# Side-chain edits in a minibinder against a lactococcin 972 family bacteriocin

The target is a lactococcin 972 family bacteriocin from Bacillaceae.

Target sequence: MNFKKGIQCAALAATLVSGISILPASAGAETLGWSEDTGYTDLQYATYDGSQTLAASSKPEKHTAKKSYGSLSSSSVERVTANTTWKGVRHYSRARYENRSNNVKADSQRKYGVGTSEATSGWIDRTYTTYVAKTYWGN

Starting binder sequence: GPPPPGPADADAEDDARDRRRNKASFERLRQRVLDRLQNPGAPPAPPPDNPDDADDEDAIDAILKRLRAS

Modelled complex:
Amino acid sequence: MNFKKGIQCAALAATLVSGISILPASAGAETLGWSEDTGYTDLQYATYDGSQTLAASSKPEKHTAKKSYGSLSSSSVERVTANTTWKGVRHYSRARYENRSNNVKADSQRKYGVGTSEATSGWIDRTYTTYVAKTYWGN
Amino acid sequence: GPPPPGPADADAEDDARDRRRNKASFERLRQRVLDRLQNPGAPPAPPPDNPDDADDEDAIDAILKRLRAS
Repeated sequence: MNFKKGIQCAALAATLVSGISILPASAGAETLGWSEDTGYTDLQYATYDGSQTLAASSKPEKHTAKKSYGSLSSSSVERVTANTTWKGVRHYSRARYENRSNNVKADSQRKYGVGTSEATSGWIDRTYTTYVAKTYWGN
Repeated sequence: GPPPPGPADADAEDDARDRRRNKASFERLRQRVLDRLQNPGAPPAPPPDNPDDADDEDAIDAILKRLRAS
């Protein structure tokens, strides 16, 4: 269930996220931190507040997403970088592009760190207008 | 706790670092596209030195298809 993974937008409580068992079969479940079309999943990440109590934290203190752009001849490209701060905790960031059919492009994969982590997607041609940038965190 | 360093100064330094990193990555992407345009019969290029550039193949293919179609 998407809000059980640290997503606090569960005001839509009882929103059924079927396929939960199909999604990440890997160690640690991923949590969507930001999506280009909907913004930050938890508004605290739009305004960093930094917690000093690492042992009590069940989610990172900071998660940010930033897009970068480029132009090559007649082509425009972009990519997205995720940064996560979770003091004293081994965790990861992940950045990628997704469409509504769950196809994935430019996936950074999980980029681990202790305390901080950073993941940058590959470049994507902006003619893929149905793909949106998304960033994740997890441990 | 003490206030963080001035946010404008830290943000400006982070932005400058990000611009340099993005420029370098974009220049590598551009060079890979140009190499394939100039050497169409060459063997496949070796894997990029930076493993994160390996995720750029879809972008390179899309750019090449657009350039060759025009």

Every structure and every effect on binding described here comes from computation, not from experiment.

## The middle of helix 1 and the face of helix 2

The first mutant carries p.Asn22Gly, with the starting design as its parent, meaning the best design so far. In binder helix 1, Asn22 hydrogen-bonds to target Ser68 and Arg79. The predicted direction of binding is downward, and the parent stays. The mutant cannot be placed reliably on the target. Glycine has no side chain to make those bonds and tends to loosen a helix, so either effect may contribute.

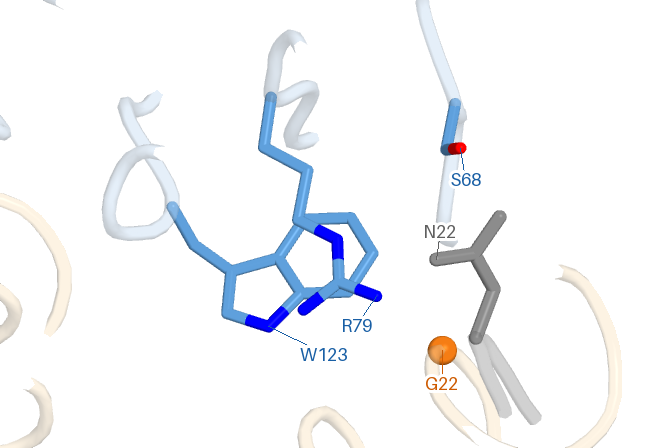
The p.Asn22Gly site with target Ser68, Arg79 and Trp123, with the old side chain in gray, the new residue in orange and the target's residues in blue. These views use one predicted model apiece and draw its polar contacts as dashes; the discussion ignores those that don't recur across predictions.

In helix 2, p.Asp58Ala replaces an aspartate that forms a salt bridge with target Lys105. If this edit is made, the binder is expected to bind about equally well, so it is not carried forward. Ala58 has no lasting contact, but the binder shifts. Its Asp52 pairs with target Arg79, perhaps offsetting the loss, while its Asp18 approaches the like-charged target Glu118.

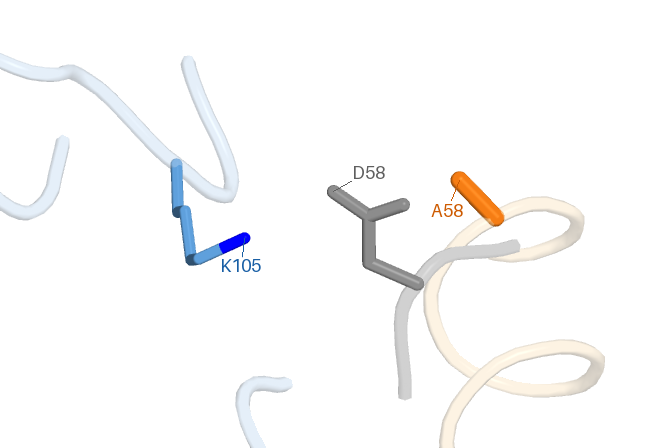
The p.Asp58Ala site with target Lys105.

Near the end of helix 2, p.Leu67Ser replaces a leucine that only grazes target Ser73. Predicted affinity is retained, and the parent is unchanged. The binder shifts, and Ser67 finds no regular partner. The leucine probably contributes little to the interface.

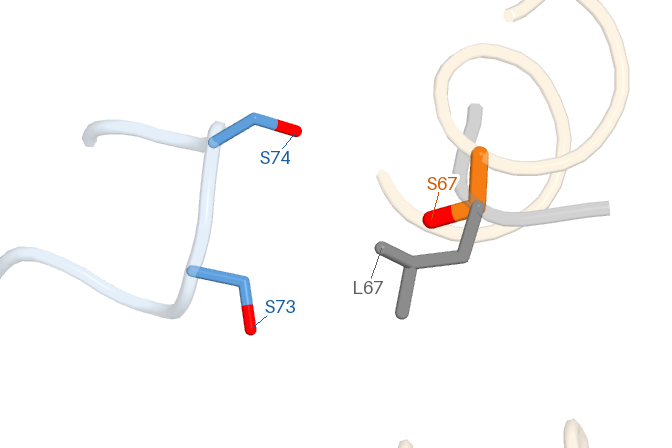
The p.Leu67Ser site with target Ser73 and Ser74.

The edit p.Ala62Arg lengthens a helix 2 side chain that rests against target Asp125 and Tyr128. Swapping in arginine is predicted to give a stronger binder, and this mutant becomes the parent. Arg62 keeps the packing and adds a salt bridge to target Asp125 and hydrogen bonds to target Thr127 and Tyr128. The binder also shifts, bringing its Asp58 against that tyrosine. Arginine likely suits this loop because its stem can pack while its charged tip reaches polar partners.

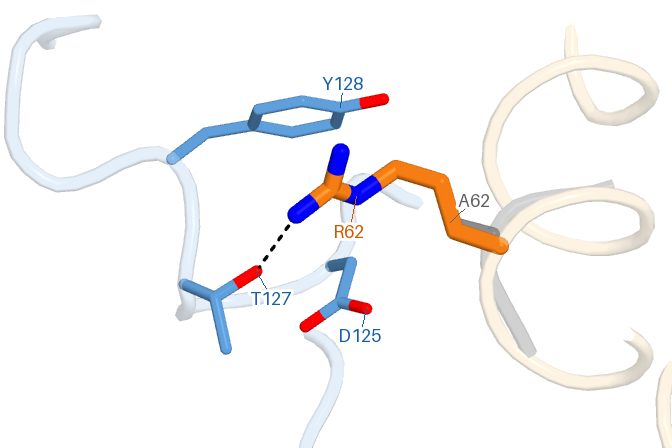
The p.Ala62Arg site with target Asp125, Thr127 and Tyr128.

With p.Leu67Lys, a charged side chain replaces the leucine that brushes target Ser73. After the edit, modelled affinity is about the same, so Leu67 stays. Lys67 hydrogen-bonds to that serine, and binder Leu29 and Arg62 pick up contacts with target Val77 and the Thr127 backbone, respectively. Since leucine, serine and lysine fare alike, position 67 appears to be a tolerant edge position.

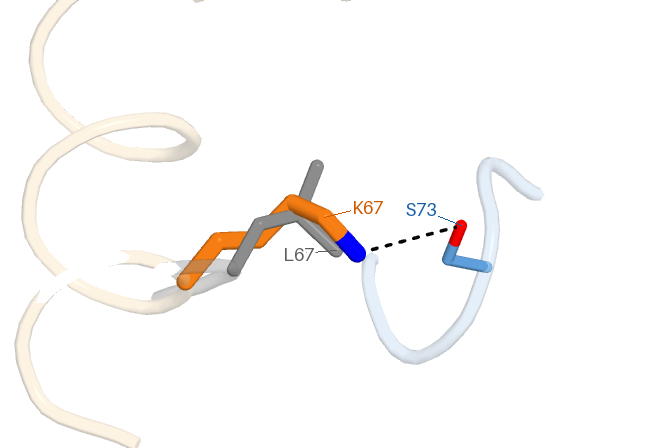
The p.Leu67Lys site with target Ser73.

## Helix 1 along the target's strands

Early in helix 1, p.Asp14Arg reverses the charge of a residue with no settled target contact. Predicted binding moves upward, and Arg14 joins Arg62 in the parent. The new arginine lies near target Lys62, a pairing of like charges that does not explain the gain. However, binder Asp11 now forms a salt bridge with that lysine, so the benefit may be indirect.

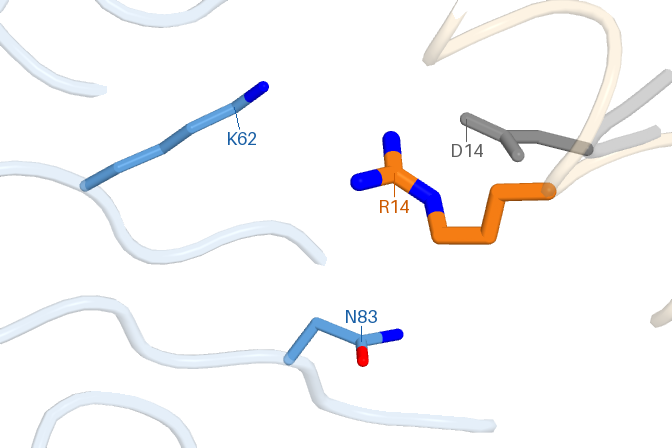
The p.Asp14Arg site with target Lys62 and Asn83.

One turn along, p.Arg17His replaces an arginine that pairs with target Glu118. If this edit is made, the binder is predicted to bind far worse, and Arg17 is kept. His17 makes no stable contact. Binder Asp11 also loses its bridge to target Lys62, and binder Arg21 its hydrogen bond to target Thr81. Histidine, shorter and mostly neutral, probably lacks the reach and charge to hold the glutamate.

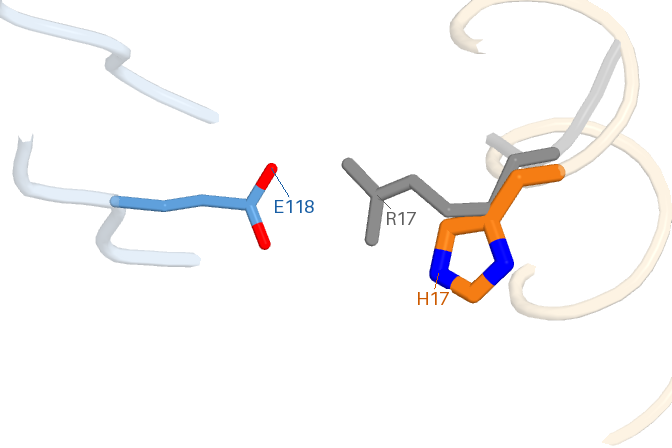
The p.Arg17His site with target Glu118.

The edit p.Phe26Ser changes a helix 1 residue that nestles among target Gly70, Ser71, Leu72, Val77 and Trp123. Swapping in serine leaves a much weaker binder in the prediction, and the parent stands. No dependable bound arrangement emerges. A small polar side chain presumably cannot cover the largely nonpolar patch that the aromatic ring buries.

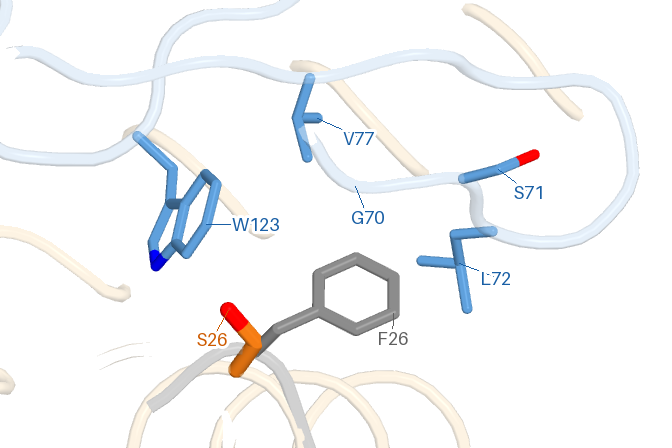
The p.Phe26Ser mutant laid onto the parent's pose, with target Gly70, Ser71, Leu72, Val77 and Trp123.

Back toward the start of the helix, p.Asp15Tyr replaces the salt-bridge partner of target Lys66. After the edit, computed affinity is much lower, so Asp15 remains. Tyr15 lies against the lysine but cannot balance its charge. Binder Arg21, Asp52 and Asp58 also lose contacts, which suggests that the bulky ring disturbs the fit beyond its own site.

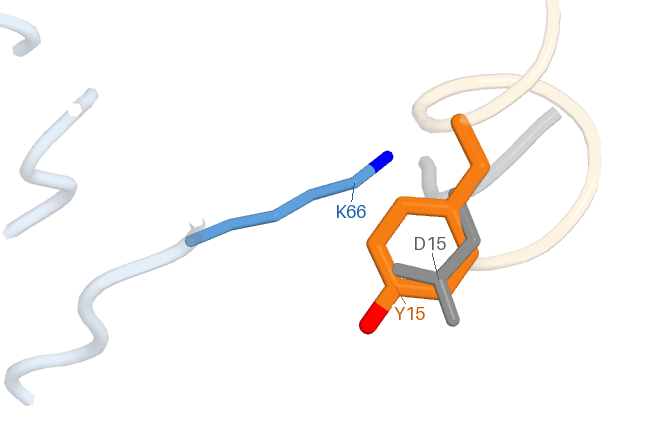
The p.Asp15Tyr site with target Lys66.

## Around target Tyr128, Glu118 and Lys66

The edit p.Arg62Ala restores the starting residue where the parent's arginine packs against target Asp125 and Tyr128 and hydrogen-bonds to Thr127. The predicted direction is sharply downward, and Arg62 stays. Alanine keeps the packing but not the hydrogen bond, and other losses include the bond from binder Asp58 to target Tyr128. Extra packing by binder Arg66 apparently cannot replace these polar contacts.

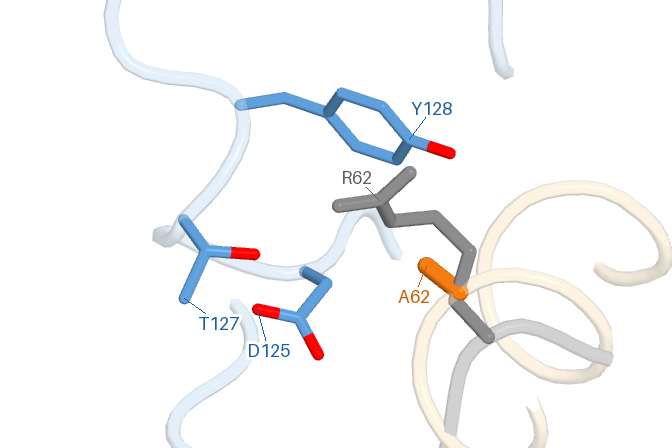
The p.Arg62Ala site with target Asp125, Thr127 and Tyr128.

In helix 1, p.Arg21Gln alters an arginine that bridges to target Glu118, hydrogen-bonds to target Thr81 and Thr120, and sits near target Arg79. With this edit, the binder is expected to bind worse, and the parent is kept. Gln21 merely brushes Arg79 of the target, which also loses its bridge to binder Asp52. The polar network of binder Arg21 seems to outweigh the cost of a nearby positive charge.

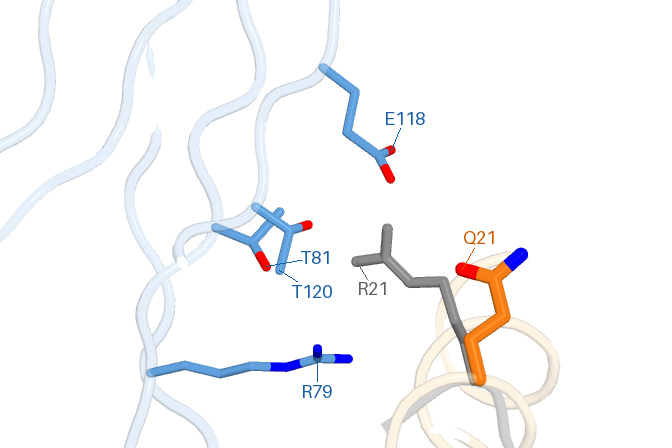
The p.Arg21Gln site with target Arg79, Thr81, Glu118 and Thr120.

The edit p.Arg62Leu puts a branched hydrophobic side chain where arginine meets target Asp125, Thr127 and Tyr128. Predicted affinity is greatly diminished versus the parent, and the edit is dropped. Leu62 still packs against the aspartate and tyrosine but makes no bond to the threonine, and binder Asp58 loses its hold on the tyrosine. Taken with alanine, this suggests that packing alone is not enough here and that arginine's polar tip matters.

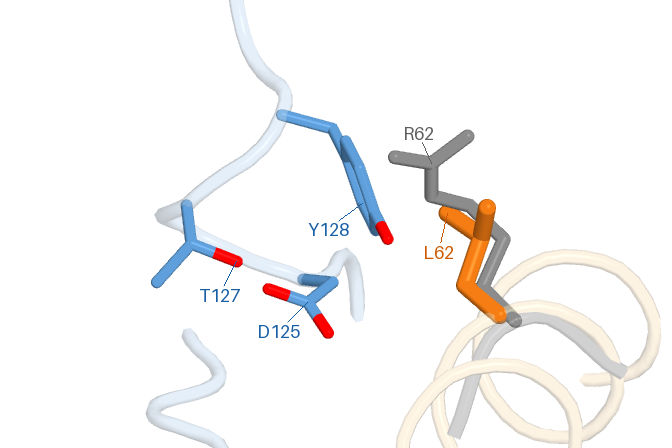
The p.Arg62Leu site with target Asp125, Thr127 and Tyr128.

In helix 1, p.Asp18Asn turns an acid into an amide at a position that, in the parent, lies close to target Glu118. Swapping in asparagine is predicted to make a stronger binder, and Asn18 is carried forward with Arg14 and Arg62. It hydrogen-bonds to the glutamate, probably replacing repulsion with attraction at almost the same size. Among other adjustments, binder Arg14 settles against target Asn83, binder Arg19 nears target Lys66, and binder Arg21 releases target Thr81.

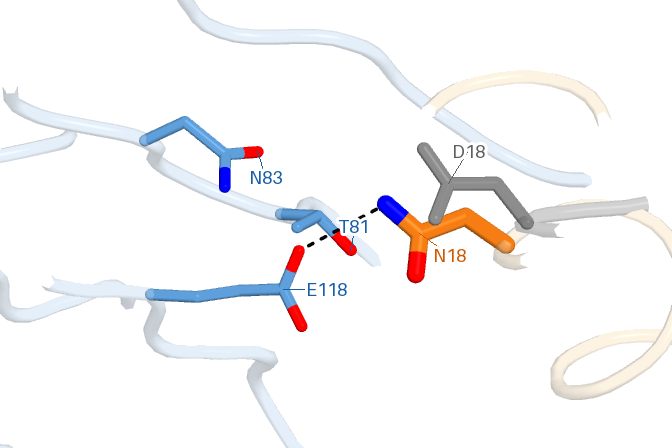
The p.Asp18Asn site with target Thr81, Asn83 and Glu118.

The edit p.Asp15Leu returns to the aspartate that pairs with target Lys66. After it, modelled affinity is lower, and the parent is unchanged. Leu15 makes only glancing contact with the lysine. Both leucine and tyrosine give up the salt bridge, so negative charge is likely what this position needs.

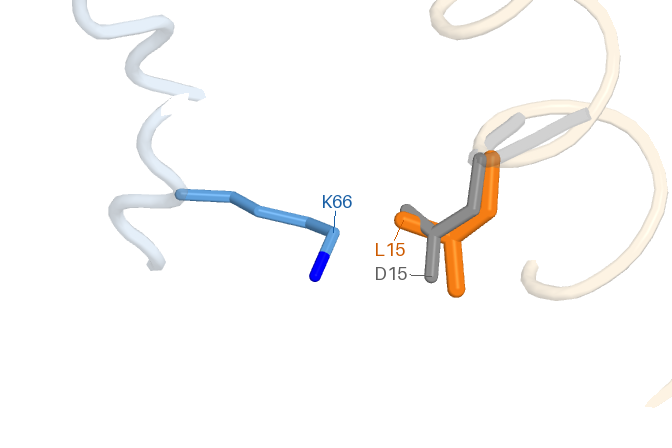
The p.Asp15Leu site with target Lys66.

## Around target Trp123 and Arg79

In helix 2, p.Asp56Asn neutralizes a residue that leans on target Trp123 and hydrogen-bonds to its backbone. Predicted binding moves in neither direction to any clear degree, so Asp56 stays. Asn56 makes the same contacts, which suggests that shape and hydrogen bonding matter more here than charge.

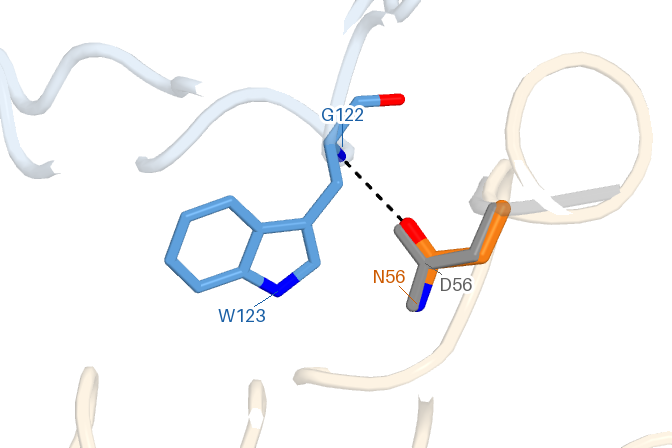
The p.Asp56Asn site with target Gly122 and Trp123.

The edit p.Ser25Trp enlarges a helix 1 residue that hydrogen-bonds to target Arg79 and Trp123. If it is made, the binder is predicted to bind far worse, and Ser25 is kept. The mutant's position on the target is too uncertain to assign contacts. The indole ring probably cannot fit where serine lets the helix approach closely.

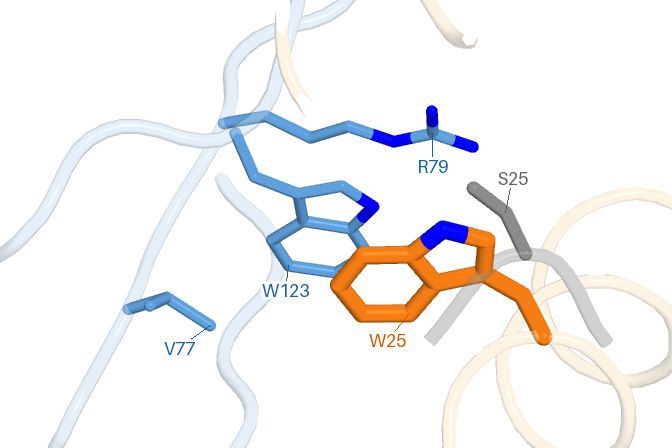
The p.Ser25Trp mutant laid onto the parent's pose, with target Val77, Arg79 and Trp123.

In the loop between the binder's helices, p.Asp52Tyr replaces an aspartate that forms a salt bridge with target Arg79. Computed affinity is diminished versus the parent, and the edit is not kept. Tyr52 holds the arginine only through a backbone hydrogen bond, likely a poor substitute for the charge pair.

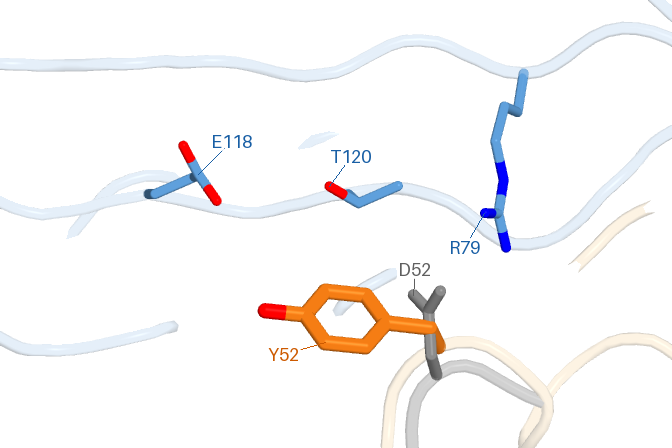
The p.Asp52Tyr site with target Arg79, Glu118 and Thr120.

## The whole interface

The best design carries p.Asp14Arg/p.Asp18Asn/p.Ala62Arg. It is predicted to bind far better than the starting design, and its interface is modelled with confidence.

Best binder sequence: GPPPPGPADADAERDARNRRRNKASFERLRQRVLDRLQNPGAPPAPPPDNPDDADDEDAIDRILKRLRAS

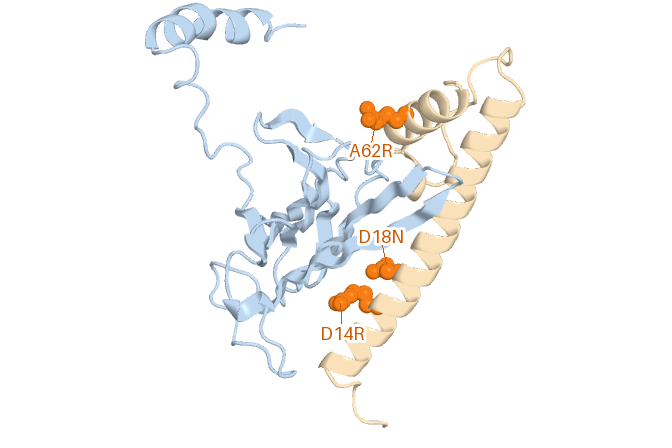
The whole complex, with the target in pale blue, the binder in pale orange and the side chains that differ from the start as orange spheres.

The predictions favor a binder centered on helix 1, with aromatic Phe26 on the target patch around Leu72, Val77 and Trp123. Beside it, small Ser25 and polar Asn22 hydrogen-bond to target Arg79 and its neighbors. Complementary charges surround this center: binder Arg17 and Arg21 for target Glu118, binder Asp15 for target Lys66, and binder Asp52 for target Arg79. Asparagine is preferred to aspartate at binder position 18, and arginine to aspartate at 14. On helix 2, position 62 favors arginine, which both packs and hydrogen-bonds along the target loop from Asp125 to Tyr128.

Binder positions 56, 58 and 67 tolerate the edits tried. The predictions argue against glycine at 22, bulk at 25, a small polar residue at 26, a purely nonpolar side chain at 62, and uncharged replacements at 15, 17, 21 or 52.